User: The target is a DUF538 family protein from Magnoliopsida.

Target sequence: MACQQRQIIEQQRNEAEIFKGEAICKQKSRLLLDEMLLPRGLLPLDNIVEMGINRVTGFVWLRQRQKKVHRFNAIGRTVSFDTEVTAFVEEHVMRRITGVKTKELFVWLPVSTIFIDDPSSNKILFANSSGIARSFPLSAFNLQEDQTPQQHLRPQSTTNFF

Starting binder sequence: QKYIVVDGNPEAILLSLTREKLIEQLEEAIKDPNISESERKLYKEFLEKLKRGDEPMRELIIKFAPEFLEELKKQ

Predicted starting complex, target first:
Amino acid sequence: MACQQRQIIEQQRNEAEIFKGEAICKQKSRLLLDEMLLPRGLLPLDNIVEMGINRVTGFVWLRQRQKKVHRFNAIGRTVSFDTEVTAFVEEHVMRRITGVKTKELFVWLPVSTIFIDDPSSNKILFANSSGIARSFPLSAFNLQEDQTPQQHLRPQSTTNFF
Amino acid sequence: QKYIVVDGNPEAILLSLTREKLIEQLEEAIKDPNISESERKLYKEFLEKLKRGDEPMRELIIKFAPEFLEELKKQ
């Protein structure tokens, strides 16, 4: 039931920066990931029609036309993204995530937290609400179209790209 | 706040579910037209034993988890 999720979005809207339109939402979601030092490939979503960012609380919501099921080939995992995805985002962390599930064996498990514990380790962790986590190579989440040898995970640098 | 990292251990994932939830997930998985015939047979066997209720869920999970891993390797 998404009623609680919608209530949280409405509470956050007053102080949020809101973007509408697939092109700008795709751009803004990727820029947000860069700013928070998270890989752009964490959100492989091309049809985001609305995005909100509340910079006071760190709350972010994404609304897309339809649920997306995506296979991260580099780690052999399938992840689903609901039509509405929310999280609180800060540097290296997405917490209290809603609308994201991973498939483990035959089971779809909600993802509650995604985080980088040690930035030098090339590891990113996906955890459920019970504190059970799986680690994956951070490099598995690079977007093909945005991949450069020297700029993944950094919201900086004008030297290697545009 | 500590996290328990369980890379490559689906047994821990299955043990985190209630019997009712595990049954629900199996019933959905069996309907997926994309799983193999051997996976479907294995899931049905596991589901039947879970519904019978004559074995503790923990023992069933421990027994079946390695077989699920073997089926995944065939992919």

Model: All structures and outcomes discussed here are predictions from a structural model, plausible but not verified by measurement.

User: What does L22->F do in the binder's second helix?

Model: It is predicted to diminish binding. L22 rests against target F106, and the larger phenylalanine reaches V107 as well. However, binder L14 loses F106, and binder L17 trades target V107 for L109. The ring seems to rearrange its neighbors more than it adds to the fit.

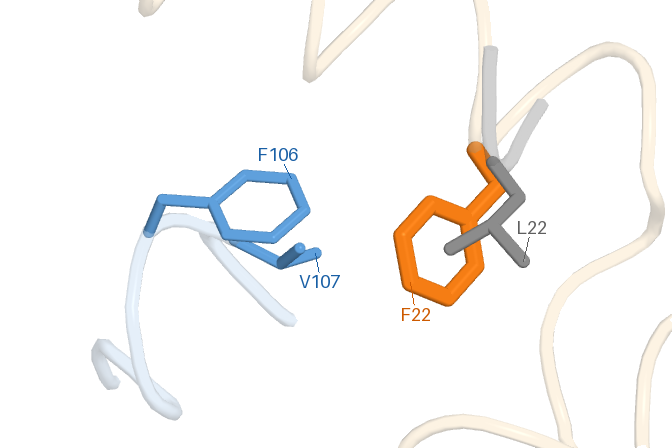
L22->F beside target F106 and V107, with the old side chain gray, the new one orange and target residues blue. Here and below, any dashes link polar atoms that lie close in one sampled model; the description keeps to bonds found in a majority of the models.

User: And L26->K, one turn along that helix?

Model: This mutant is inferior by the score. Like the leucine, the lysine lies against target F106, and it adds a hydrogen bond to that residue's backbone. But binder L14, L22 and F68 all lose touch with F106. One polar bond probably cannot pay for disturbing a hydrophobic cluster with a charge.

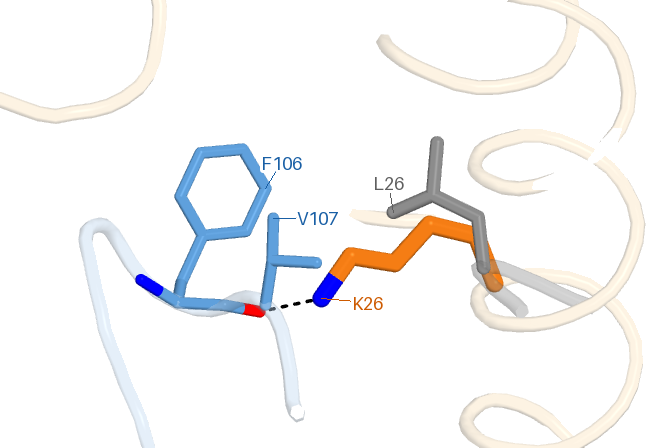
L26->K near target F106 and V107, with the old binder laid onto the new pose.

User: What about L69->E, in the fifth helix?

Model: The calculation favors it, and it becomes the running best. Neither side chain has a lasting contact with the target, so the effect looks indirect. The binder shifts, V6 and G8 form backbone hydrogen bonds with target S135, and the G8 backbone also bonds to target R77. Binder D7 gives up its bond to the S135 backbone, and L14 and L17 lose some hydrophobic contact. Longer strand pairing may explain the gain, though how the glutamate brings it about is unclear.

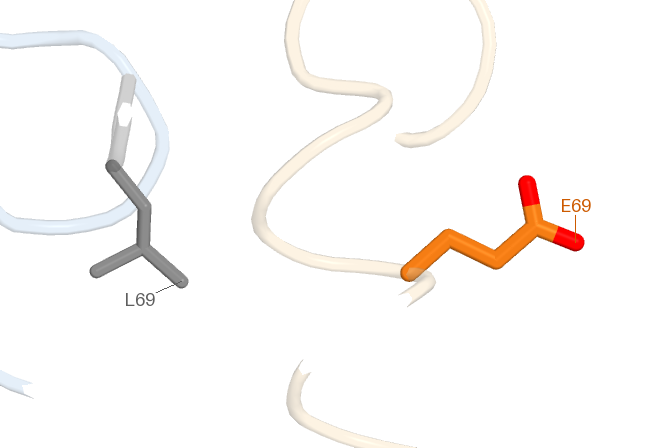
L69->E, with the old binder laid onto the new pose and no target residue close enough to draw.

User: With L69->E in place, how does S16->V fare in the first helix?

Model: It is strongly disfavored, and the model cannot place the binder with confidence. In the running best, S16 forms a hydrogen bond with target R134, which valine's side chain cannot do. That loss may matter in this setting, but there is no reliable structure to check it against.

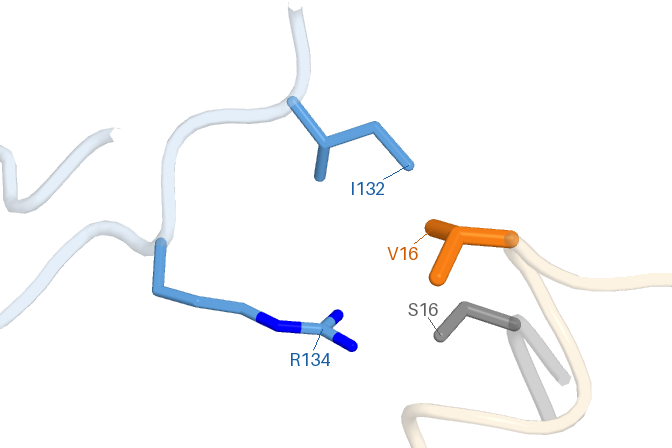
S16->V near target I132 and R134, with the mutant laid onto the earlier design's pose.

User: What happens with V6->I, in the binder's strand?

Model: The swap is predicted to be deleterious. Isoleucine keeps valine's backbone hydrogen bonds to target A133 and S135, and adds side-chain contact with I132 and R134. The contacts do not explain the decline, but they show that touching more of the target is not always a gain.

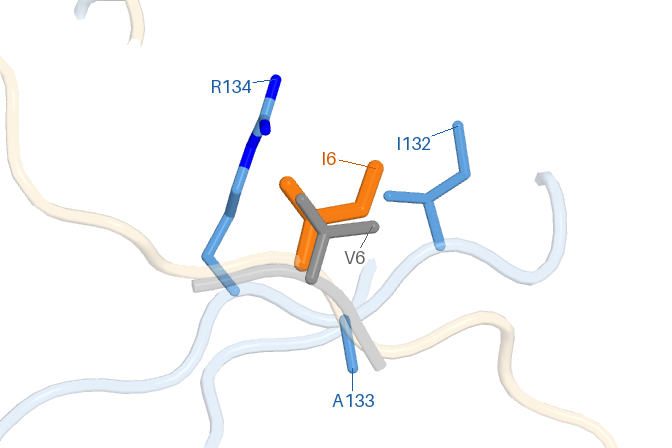
V6->I alongside target I132, A133 and R134.

User: And L72->Q, near the binder's C-terminus?

Model: It is inferior to the running best by the score. L72 has no persistent target contact here, whereas the glutamine meets target L105. The binder moves, and although I4 and V6 gain target I132, the backbone bonds from V6 and G8 to S135 and from G8 to R77 disappear. These are the bonds that arrived with L69->E, and their loss is the likely cost.

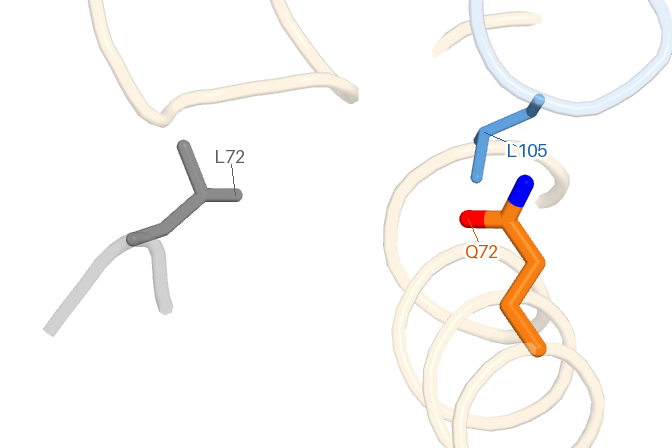
L72->Q near target L105, with the old binder laid onto the new pose.

User: How about A65->V, in the loop before the last helix?

Model: This is predicted to diminish binding sharply, and no reliable pose emerges. A65 nestles against target L105 and F106. A methyl group may be all that fits there, leaving no room for a branched side chain.

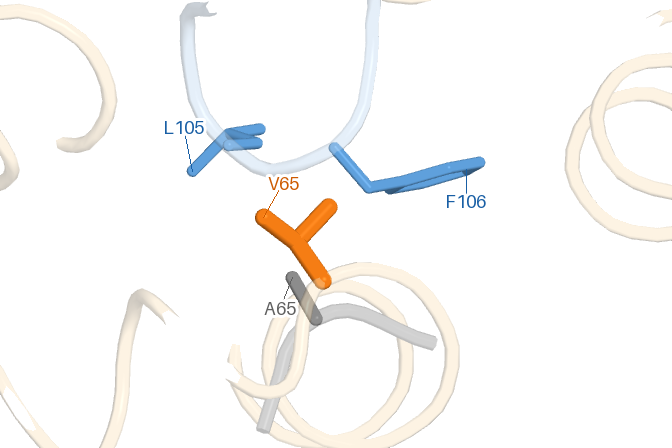
A65->V near target L105 and F106, with the mutant laid onto the earlier design's pose.

User: What does D7->E do in the strand?

Model: It is predicted to boost binding, so the running best now carries D7->E/L69->E. The aspartate only grazes target R134 and S135, while E7 forms a hydrogen bond to R134 through its backbone. The charge is unchanged and no salt bridge appears, so the longer side chain may simply let the strand settle better.

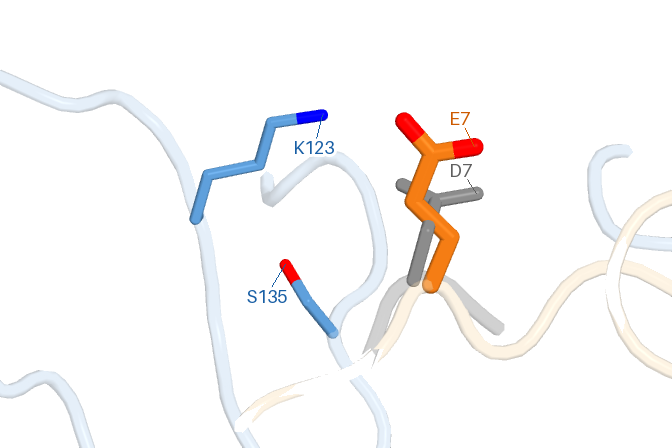
D7->E with target K123 and S135.

User: What does L72->Q do on this new background?

Model: The calculation disfavors it heavily. Glutamine again reaches target L105, which the leucine does not steadily touch, and the binder again shifts. Binder P10 and L14 gain hydrophobic contacts, but V6 loses its backbone pairing with target S135, and E7 its bond to R134. On both backgrounds the strand loses bonds, suggesting that L72 helps hold the binder in a suitable shape.

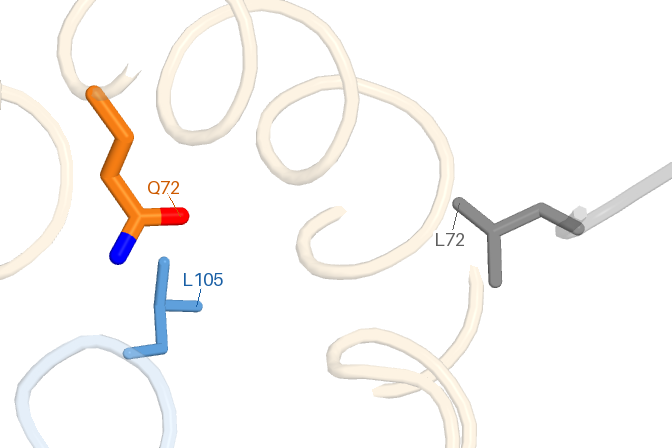
L72->Q beside target L105, with the old binder laid onto the new pose.

User: And G8->D, in the loop just after the strand?

Model: This mutant is far inferior by the score. The G8 backbone bonds to target R77 and S135. Aspartate instead makes a salt bridge with R77 and touches F136, while the pose changes, binder E7 loses its bond to target R134, and binder P10 leaves target G76 and R77. Glycine probably allows a close backbone approach that is worth more than the charge pair.

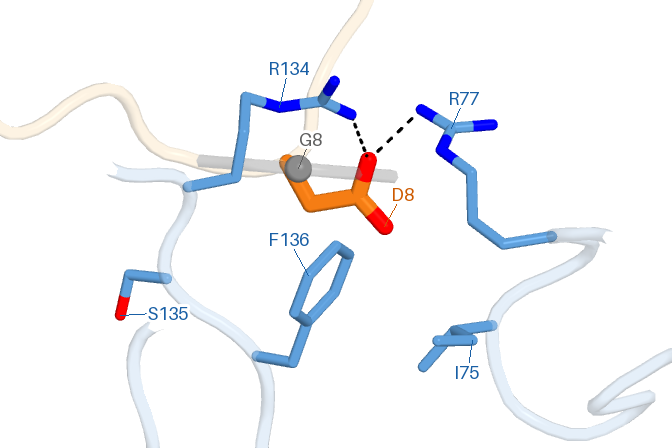
G8->D among target I75, R77, R134, S135 and F136.

User: What about E28->Y, in the second helix?

Model: It is predicted to be deleterious. Glutamate and tyrosine both lie against target V107, so the aromatic ring finds no new partner. The contacts offer no clear reason for the drop.

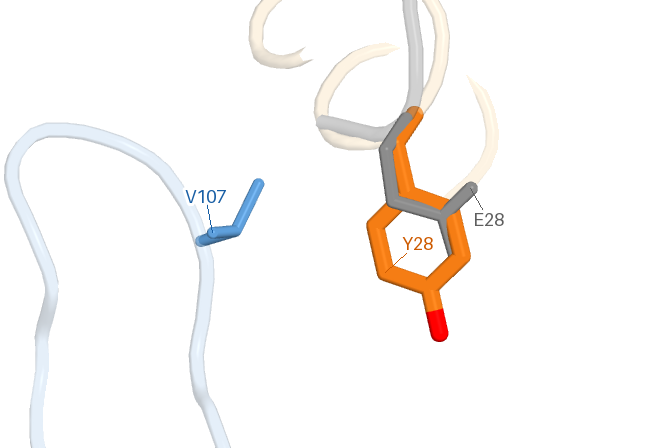
E28->Y next to target V107.

User: And I4->T, at the start of the strand?

Model: That swap is predicted to be neutral, and the running best keeps I4. Either residue pairs with target G131 and A133 through backbone hydrogen bonds, and binder V5 picks up target L125 in the mutant. The position seems to work through its main chain, which threonine, also beta-branched and suited to strands, preserves.

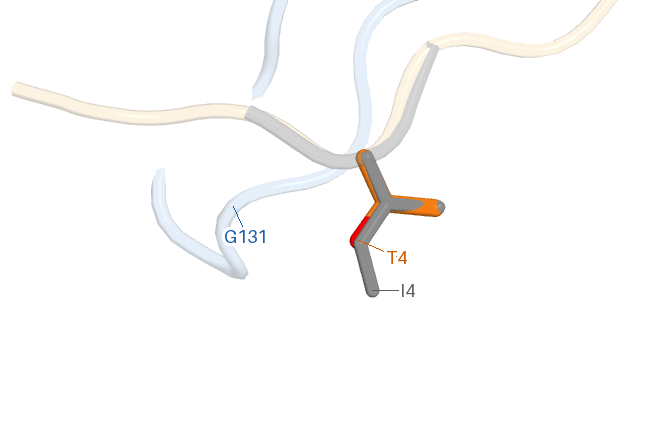
I4->T next to target G131.

User: How does A65->F fare?

Model: It is strongly disfavored. The alanine touches target F106 in the running best, and phenylalanine covers L105 too. Despite new contacts from binder G8, P10 and I13, V6 loses its hold on target R134 and S135, and E7 its bond to R134. Together with the valine result, this suggests that extra bulk here upsets the fit, even as far away as the strand.

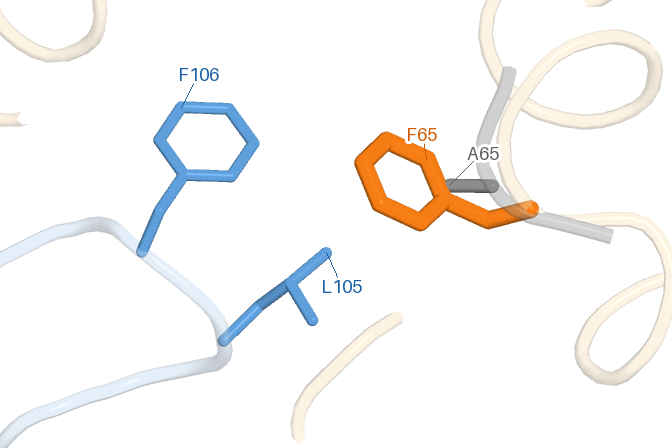
A65->F against target L105 and F106, with the old binder laid onto the new pose.

User: What does S16->V do now that D7->E is present?

Model: Here it is predicted to be beneficial, and it joins the running best. In this background S16 has no stable target contact, so there is no bond to R134 to sacrifice. Valine only brushes target I132, but the binder shifts: the backbones of G8 and N9 bond to target R134, and I13 meets I132, while I13 and L14 leave target L105. The swap's value apparently depends on what the serine was doing beforehand.

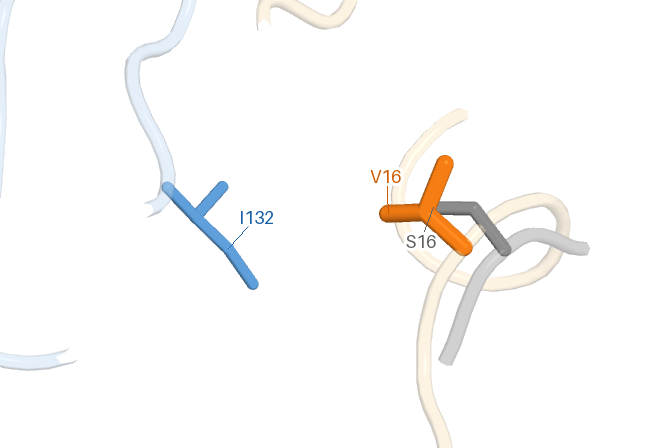
S16->V near target I132, with the old binder laid onto the new pose.

User: What about Y43->F, in the third helix?

Model: It is far inferior by the score. Y43 lies against target F106 and V107 and donates a hydrogen bond to the W108 backbone. Phenylalanine lacks the hydroxyl and retains only F106, and binder K21 and Q25 also lose their hydrogen bonds to target S130. The hydroxyl probably fixes the ring in place and helps position the neighboring helix.

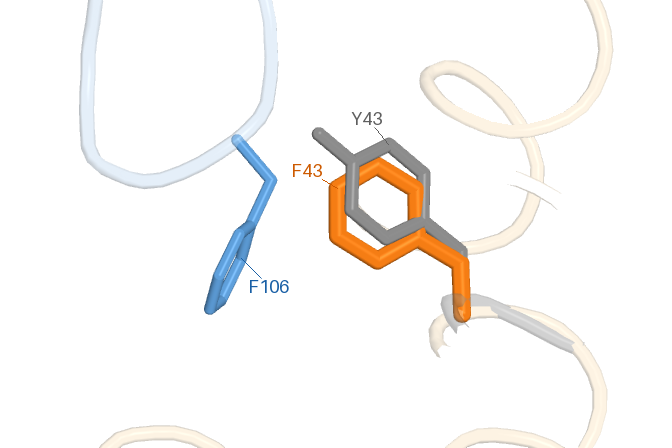
Y43->F beside target F106, with the old binder laid onto the new pose.

User: And Y43->M?

Model: This is also predicted to diminish binding greatly. Methionine has neither ring nor hydroxyl, makes no bond to target W108 and scarcely reaches F106. The binder moves, and V6, E7 and G8 lose backbone bonds to target S135, R134 and R77, respectively. Hydrophobicity alone appears insufficient at this position.

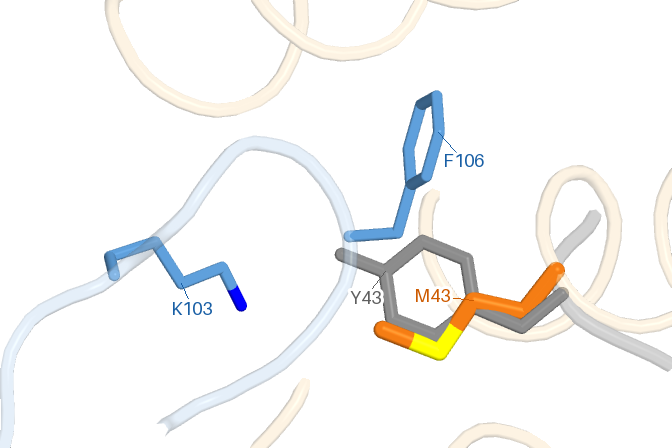
Y43->M near target K103 and F106, with the old binder laid onto the new pose.

User: What does N9->E do, just before the first helix?

Model: The calculation disfavors it by a wide margin and yields no trustworthy pose. N9 bonds to target R134 through its backbone. A glutamate might seem a natural partner for arginine, but asparagine often supports turns and caps helices, and this loop may depend on that geometry.

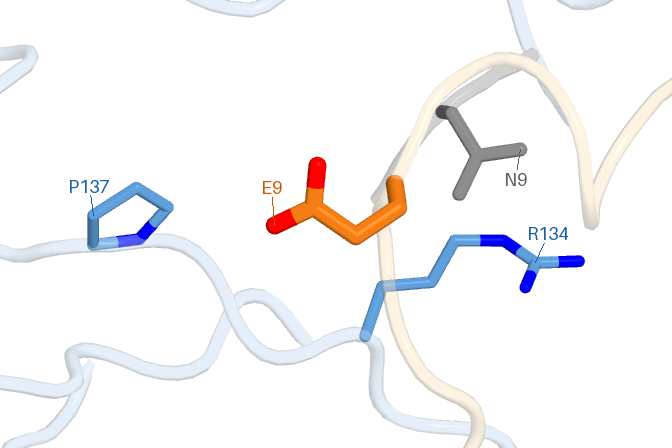
N9->E near target R134 and P137.

User: Which design is best overall, and what does this target want from a binder?

Model: The best is D7->E/S16->V/L69->E, which is far superior to the start by the score and has a confidently predicted interface.

Its sequence is: QKYIVVEGNPEAILLVLTREKLIEQLEEAIKDPNISESERKLYKEFLEKLKRGDEPMRELIIKFAPEFEEELKKQ

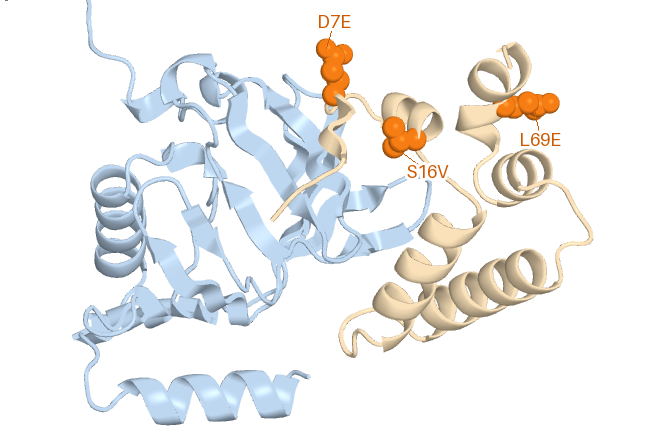
The whole final complex, with the target pale blue, the binder pale orange and the side chains that differ from the start as orange spheres.

The predictions favor a binder whose strand pairs with target G131, A133 and S135, followed by a loop whose backbone bonds to R77 and R134. On the binder, that means isoleucine or threonine at position 4, valine at 6, glutamate at 7, glycine at 8 and asparagine at 9. Binder Y3 adds an aromatic contact with target F115 and A127.

They also favor hydrophobic cover for target L105, F106 and V107, supplied by binder L26, L42, Y43, F46, I61, F64, A65 and F68. Position 43 needs tyrosine's ring and its hydroxyl bond to the target W108 backbone, and 65 does best small. Polar links complete the modelled interface, including binder K21 and Q25 to target S130 and binder D32 to target K101. Binder E69, L72 and V16 seem to help mainly through the pose, with V16 favored only once E7 is present.

The calculations argue against more bulk at binder positions 6, 22, 28 and 65, lysine at 26, and acidic side chains at 8 or 9. Above all, they discourage gaining a side-chain contact at the expense of the backbone hydrogen bonds along the strand.